Biochemist: The target is a bacterial coenzyme Q-binding protein COQ10 START domain-containing protein, with this sequence: MPNKRSKPRTMDAAEGSIVVRAPVADVYEHWLAFEDYPKFLAAIKRVRKLDPTHFVATLGFNGKQYETTLEVMLRVPERRLAWRTLADHRAPDHFAAGVVSFTPLSDQSTRVTLKLTSSFGGAVSRRVGIYLQNFKKLIENEAAKEDWR

The starting design is a 67-residue minibinder: MTKEQRDAVIDYFAMVVADKPEYVKGITQEEFESLLSEEDYEELSEKIKNGEITLEEFAKFIKKKKQ

Predicted starting complex, target first:
């Protein structure tokens, strides 16, 4: 029997990795700074802290914006962070979750692996690499400034 | 087992925590790590690598191990 097709909640899933020239502690601390995410995650337009695990974020896709609460679901120092959007009755079809993990390669080098799932279509999958490149530029530019007197 | 195999499995657990927390309710990462043998890590990492296990199937495996 044919199933009645509901609007699919297609989970666009994407993963990427990048090596950054920074110690794992510094990399992890940058990813804890959720209010700075707009600097390298263009889909996030603004973030404001509510408490240590909850942040109001404005997300933007295809010229549309909506406000959601991000919840930190897992925090393992220098190893891993995971977060998701909370369900919102105004936009129940809008969901995103992420895991970022950190692998020290040397005292000054870290592999960052970012996994994202979302209901926002293919825009997320096409952008994971861009997000990681932007993060690399951000943190390595800061390291270069520390080398100046 | 390699560090990469272990990390892949733990990353998959973290995705379940973020995406489907009801499946792993009350399990910390430390508790999850203690539930698995080296053989489990090797088996799961291979299935993850080959796309042979979904997040839902993974979560059910963990529930069974916790029992």
């Amino acid at each position: 029997m044919p199933n009645k097709r509901s609007k699919p909640r297609t989970m666009d899933a994407a993963e990427g990795s990048i090596v950054v020239r920074a110690p794992v502690a510094d990399v992890y601390e940058h990813w804890l700074a959720f209010e700075d995410y707009p600097k390298f995650l263009a889909a996030i337009k603004r973030v404001r802290k509510l408490d240590p695990t909850h942040f109001v974020a404005t997300l933007g896709f295809n010229g549309k914006q909506y406000e959601t609460t991000l919840e930190v679901m897992l925090r393992v120092p220098e190893r891993r962070l995971a977060w998701r959007t909370l369900a919102d009755h105004r936009a129940p079809d809008h969901f995103a979750a992420g895991v970022v993990s950190f692998t020290p390669l040397s005292d000054q080098s870290t592999r960052v692996t970012l996994k994202l799932t979302s209901s926002f279509g293919g825009a997320v999958s096409r952008r994971v690499g861009i997000y990681l490149q932007n993060f690399k530029k951000l943190i390595e530019n800061e390291a270069a400034k520390e080398d100046w007197r | 087992m390699t560090k990469e195999q272990r990390d892949a499995v733990i990353d998959y657990f973290a995705m379940v925590v973020a995406d489907k927390p009801e499946y792993v309710k009350g399990i910390t990462q430390e508790e999850f790590e203690s539930l698995l043998s080296e053989e489990d890590y090797e088996e799961l990492s291979e299935k993850i690598k080959n796309g042979e296990i979904t997040l839902e199937e993974f979560a059910k495996f963990i529930k069974k191990k916790k029992q």

Where do they meet?

Structural biologist: The structures and binding effects here, however plausible, are predictions and not measurements. The binder's first helix lies across target strands bearing nonpolar Met73, Leu74, Val76 and Val99 and positively charged Arg79, Arg80 and Lys115. The target's Met11 and Phe95 sit in nearby loops.

Biochemist: In the binder's first helix, Asp19 rests against target Phe95. Is the aspartate 19 to glutamate candidate predicted to bind less well than the start?

Structural biologist: Yes, far less well, with no reliable bound arrangement. The charge is unchanged, so the longer side chain may push its carboxylate into unsuitable, nonpolar surroundings.

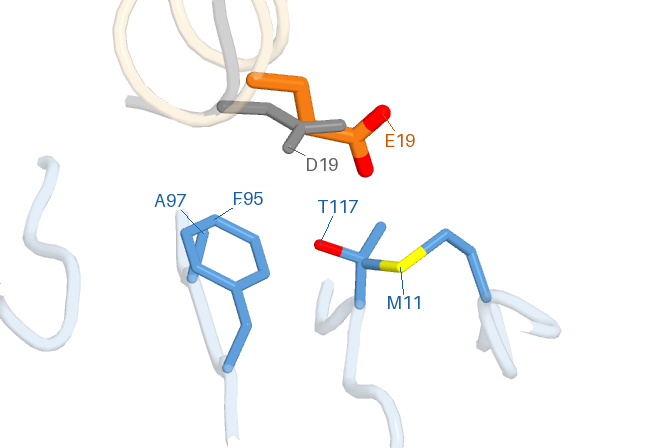
Aspartate 19 (gray) to glutamate (orange), overlaid on the earlier pose, with target Met11, Phe95, Ala97 and Thr117 in blue. In every panel, a dashed line is a polar contact in that particular model; the text counts only contacts that most of the models share.

Biochemist: Gln29, in the binder's second helix, touches target Val76 and hydrogen-bonds to target Arg80. Is glutamine 29 to histidine modelled as tighter or looser?

Structural biologist: Much tighter, and it becomes the current lead. Histidine keeps those interactions and also reaches target Leu74. Its ring probably offers a broader packing surface while still serving as a polar partner.

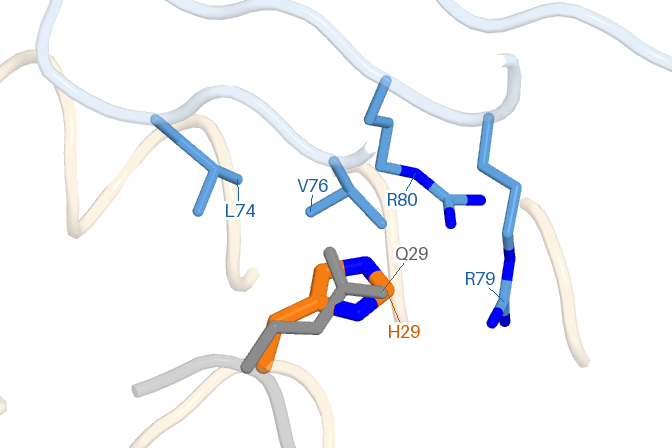
Glutamine 29 to histidine, with target Leu74, Val76, Arg79 and Arg80.

Biochemist: In this lead, Asp7 on the first helix only grazes target Arg80 and Thr103. What is expected of aspartate 7 to glutamate?

Structural biologist: Likely improved binding, and the mutation is carried forward. Glu7 forms salt bridges with target Arg79 and Arg80, presumably because the extra methylene brings its charge within reach.

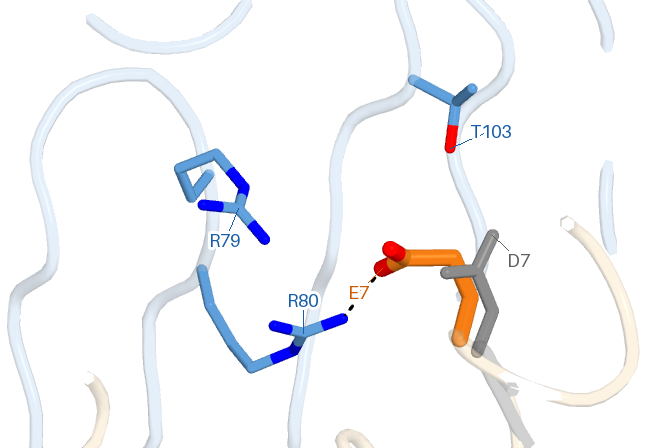
Aspartate 7 to glutamate, with target Arg79, Arg80 and Thr103.

Biochemist: Next door, binder Arg6 lies near target Arg79, positive beside positive. Does arginine 6 to tyrosine disrupt the predicted association?

Structural biologist: Yes, severely, and the binder has no convincing placement. Removing a repulsion ought to help, so the contacts don't explain this result.

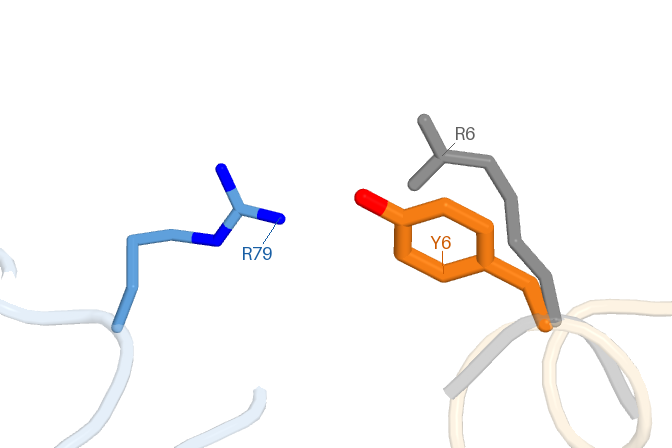
Arginine 6 to tyrosine, overlaid on the earlier pose beside target Arg79.

Biochemist: Ala18, late in the first helix, touches target Met73. Should the alanine 18 to tryptophan candidate bind less well than the current lead?

Structural biologist: Yes, it is predicted to bind far less well. No dependable complex emerges, perhaps because the large indole cannot fit where a methyl group meets the sheet.

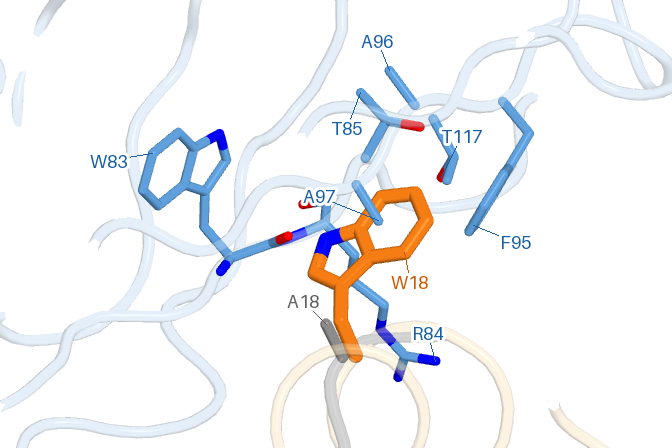
Alanine 18 to tryptophan, overlaid on the earlier pose near target Trp83, Arg84, Phe95 and Ala97.

Biochemist: Binder Val17 also leans on target Met73. Is valine 17 to serine computed to be tighter or looser?

Structural biologist: Much looser, with its position on the target uncertain. A small, polar serine probably cannot replace valine's hydrophobic contact with the methionine.

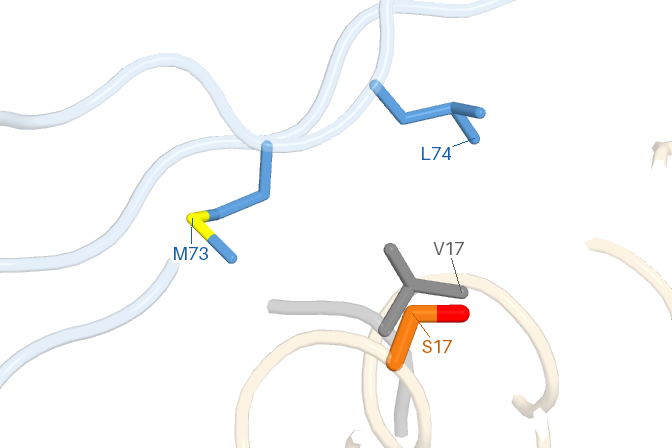
Valine 17 to serine, overlaid on the earlier pose beside target Met73 and Leu74.

Biochemist: Ile10, midway along the first helix, lies against target Arg80. What is the expected outcome of isoleucine 10 to glutamine?

Structural biologist: Likely greatly impaired binding. Gln10 hardly reaches that arginine, binder His29 loses its hydrogen bond to it, and binder Glu33 loses a salt bridge with target Arg79. Isoleucine may hold the arginine in place for other partners.

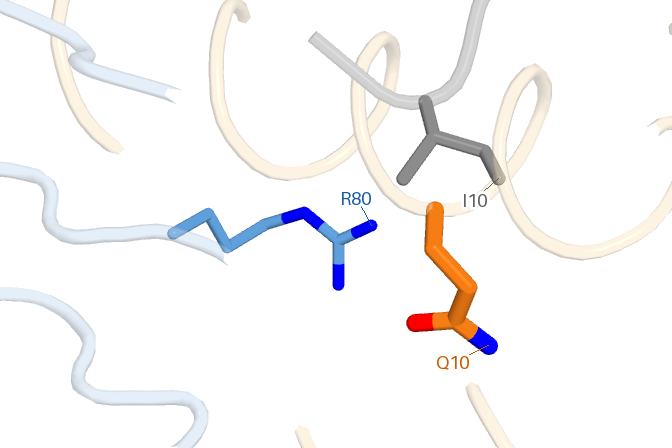
Isoleucine 10 to glutamine, with target Arg80.

Biochemist: Pro21, in the loop after that helix, contacts target Met73. Does proline 21 to tyrosine disrupt the modelled association?

Structural biologist: Yes, badly, leaving no trustworthy binding geometry. Proline may both shape the loop and supply a compact contact, which the bulkier, more flexible tyrosine would struggle to do.

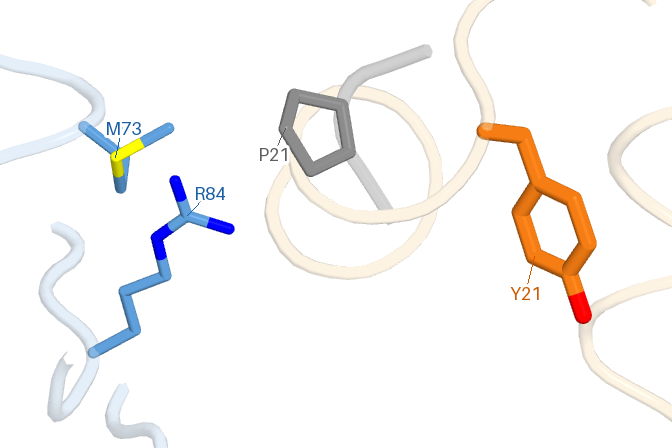
Proline 21 to tyrosine, overlaid on the earlier pose near target Met73 and Arg84.

Biochemist: Back to binder Ile10, against target Arg80. Is isoleucine 10 to tyrosine predicted to bind less well than the current lead?

Structural biologist: Yes, far less well. The ring still lies against Arg80, and binder Asp11 gains a salt bridge with target Lys115. However, binder Glu7 and His29 lose their polar links to target Arg79 and Arg80, respectively. The ring seems to preserve local packing at its neighbours' expense.

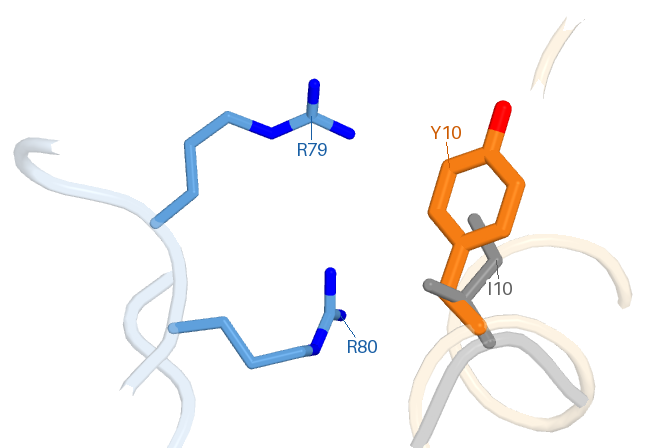
Isoleucine 10 to tyrosine, with target Arg79 and Arg80.

Biochemist: Met15, on the first helix, nestles among target Ala97, Gly98, Val99, Lys115 and Thr117. Is methionine 15 to glutamate expected to be tighter or looser?

Structural biologist: Much looser, with no well-defined complex. Even with a lysine nearby, burying a carboxylate on this largely uncharged patch is probably costly.

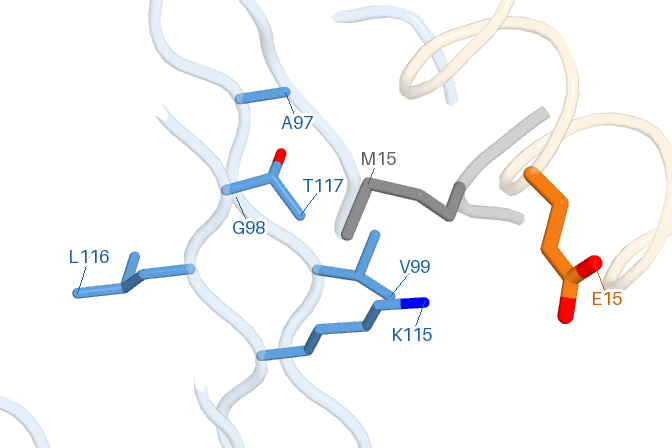
Methionine 15 to glutamate, with target Ala97, Gly98, Val99, Lys115 and Thr117.

Biochemist: What is predicted for valine 17 to leucine, where the binder's valine meets target Met73?

Structural biologist: Likely much weaker binding. Leucine touches target Met73 and Leu74, but the binder shifts, separating its Met15 from target Thr117 and its Glu33 from target Arg79. The added reach apparently unseats the rest of the interface.

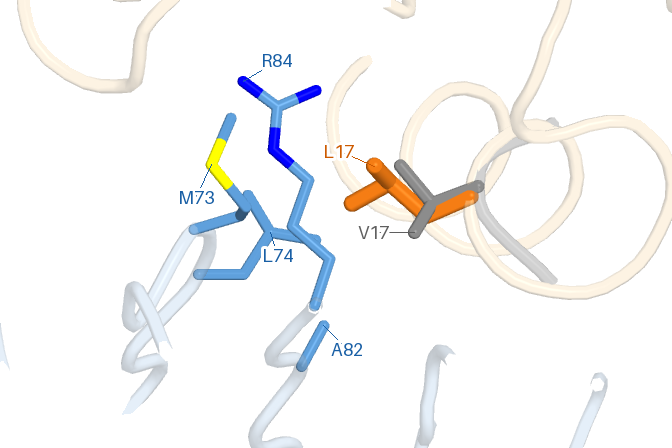
Valine 17 to leucine, with the old binder overlaid on the new pose near target Met73 and Leu74.

Biochemist: Ala14, in the first helix, sits against target Arg80 and Val99. Does alanine 14 to isoleucine disrupt the computed association?

Structural biologist: Yes, strongly. Isoleucine contacts target Met73, Leu74, Ala82 and Val99 as the binder moves. Binder Asp11 gains a salt bridge with target Lys115 but loses its hydrogen bond to target Ser101, and binder Ile10 leaves target Arg80. The bulk probably stops the helix from seating as before.

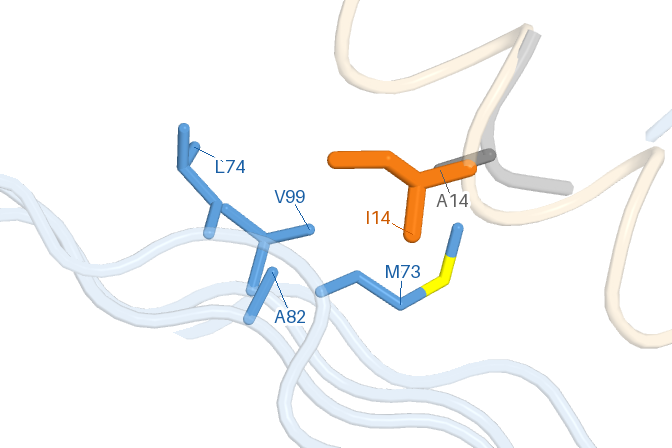
Alanine 14 to isoleucine, with the old binder overlaid on the new pose near target Met73, Leu74, Ala82 and Val99.

Biochemist: Take binder Val17 again, on target Met73. Is valine 17 to phenylalanine predicted to bind less well?

Structural biologist: Yes, far less well, and it finds no credible placement. With serine and leucine also losing, this spot appears to need a nonpolar side chain of about valine's size and shape.

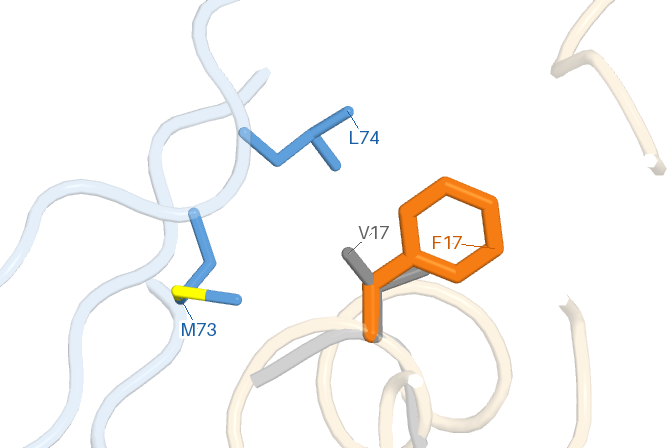
Valine 17 to phenylalanine, overlaid on the earlier pose beside target Met73 and Leu74.

Biochemist: Isoleucine 10 to aspartate puts an acid where the binder presses on target Arg80. Is the modelled binding tighter or looser?

Structural biologist: Much looser. Asp10 only brushes the arginine. Binder Asp11 gains a salt bridge with target Lys115, but binder His29 loses its hydrogen bond and binder Met15 leaves target Thr117. Aspartate seems too short and polar to replace isoleucine's packing.

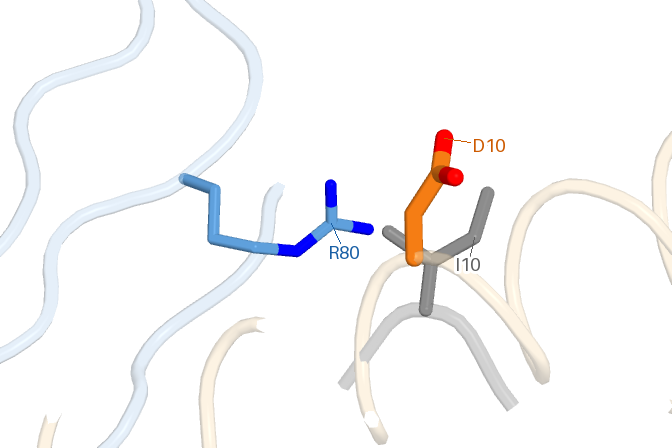
Isoleucine 10 to aspartate, with target Arg80.

Biochemist: And the expected outcome of isoleucine 10 to glutamate, at the same contact with target Arg80?

Structural biologist: Likely greatly impaired. Glu10 does form salt bridges with target Arg79 and Arg80, as binder Asp11 does with target Lys115. Yet binder Glu7 loses its bridge to Arg79. Every replacement here also costs binder His29 its hydrogen bond, suggesting that isoleucine's support of the surrounding network matters more than added charge pairs.

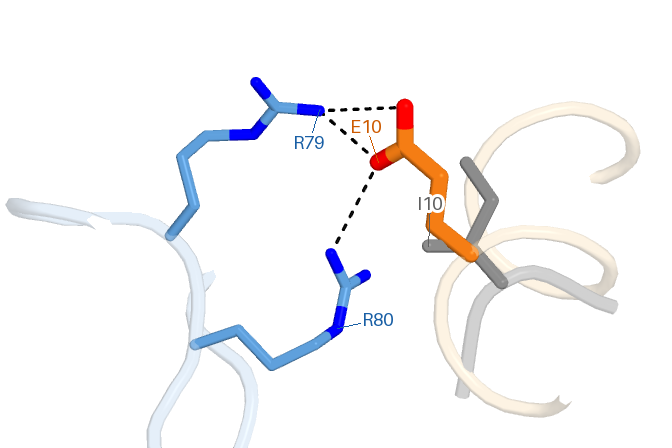
Isoleucine 10 to glutamate, with target Arg79 and Arg80.

Biochemist: Binder Ala14 faces target Arg80 and Val99. Does alanine 14 to valine disrupt the predicted association?

Structural biologist: Yes, severely, with no clear docking position. Like isoleucine, valine branches close to the backbone, which probably crowds this close approach and is also less favorable in a helix.

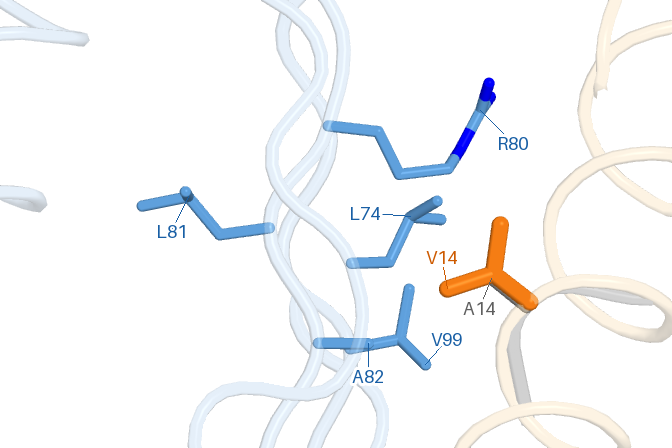
Alanine 14 to valine, overlaid on the earlier pose near target Leu74, Arg80, Ala82 and Val99.

Biochemist: Binder Ala18 abuts target Met73. Is alanine 18 to threonine expected to bind less well than the current lead?

Structural biologist: Yes, far less well, and the bound geometry is uncertain. Since threonine and tryptophan both lose, there may be little room beyond a methyl group.

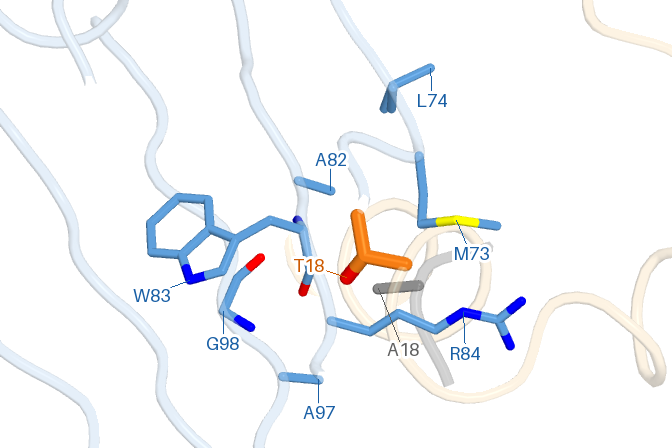
Alanine 18 to threonine, overlaid on the earlier pose near target Met73, Ala82, Arg84 and Ala97.

Biochemist: Binder Asp19 still rests on target Phe95. Is aspartate 19 to isoleucine computed to be tighter or looser?

Structural biologist: Tighter, and this candidate becomes the current lead. Ile19 keeps the Phe95 contact and adds target Met11. A hydrophobic side chain plausibly suits these loop residues better than either aspartate or glutamate.

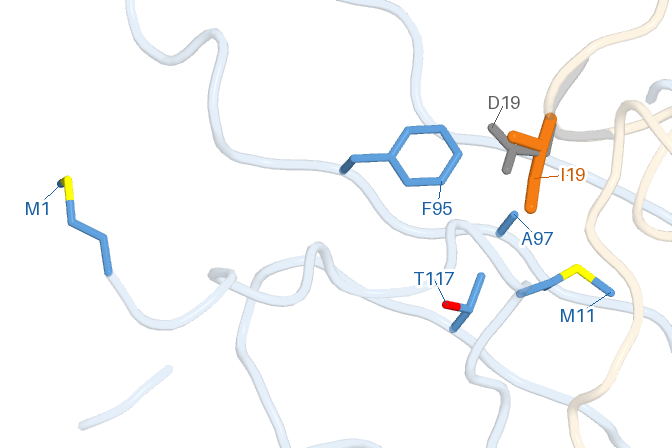
Aspartate 19 to isoleucine, with target Met11, Phe95, Ala97 and Thr117.

Biochemist: With binder Ile19 touching target Met11 and Phe95, what is expected of isoleucine 19 to phenylalanine?

Structural biologist: Likely impaired binding, so isoleucine stays. The ring contacts target Phe95 and Ala97 but gives up target Met11, which suggests that shape matters here as well as hydrophobicity.

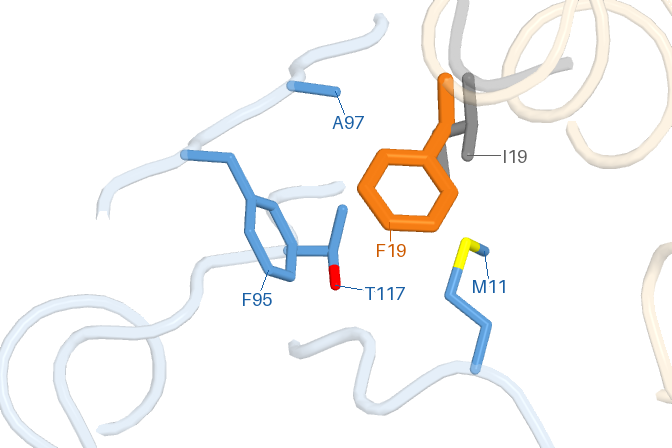
Isoleucine 19 to phenylalanine, with target Met11, Phe95, Ala97 and Thr117.

Biochemist: Which candidate ranks best overall?

Structural biologist: The one combining glutamine 29 to histidine, aspartate 7 to glutamate and aspartate 19 to isoleucine. It is predicted to bind far better than the start, with a confidently modelled interface. Its sequence is: MTKEQREAVIDYFAMVVAIKPEYVKGITHEEFESLLSEEDYEELSEKIKNGEITLEEFAKFIKKKKQ

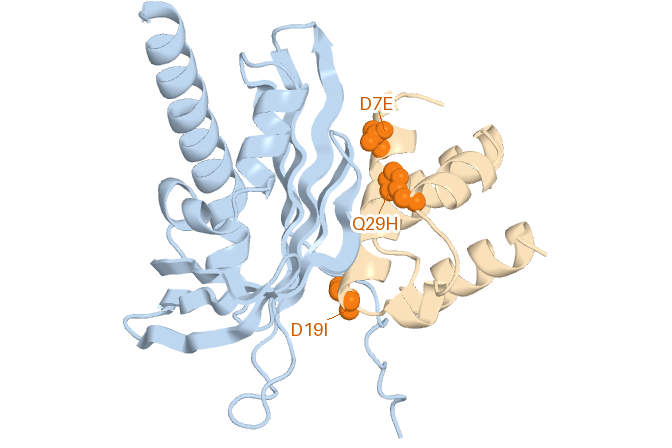
The whole final complex, with the target pale blue, the binder pale orange and the binder's Glu7, Ile19 and His29 side chains as orange spheres.

Biochemist: So what does this target want from a binder?

Structural biologist: The predictions favor a helix seated closely on the target's sheet, with small alanines at binder positions 14 and 18. Around them, nonpolar side chains need the appropriate shape: binder Ile10 against target Arg80, binder Met15 on the patch around target Val99, binder Val17 and Pro21 against target Met73, and binder Ile19 against target Met11 and Phe95.

They also favor acids that reach the target's positive charges: binder Glu7 to target Arg79 and Arg80, binder Asp11 to target Arg80 and Lys115, and binder Glu33 to target Arg79, though only position 7 is varied among these. Binder His29 combines a hydrogen bond to target Arg80 with packing against target Leu74 and Val76.

In the binder, the predictions argue against extra bulk at 14, 17 or 18, polar replacements at 10, 15 or 17, an acid at 19, and tyrosine at 6, 10 or 21. A new contact appears to help when it leaves the existing interface intact, and to hurt when it moves the helix or displaces a neighbour's partner.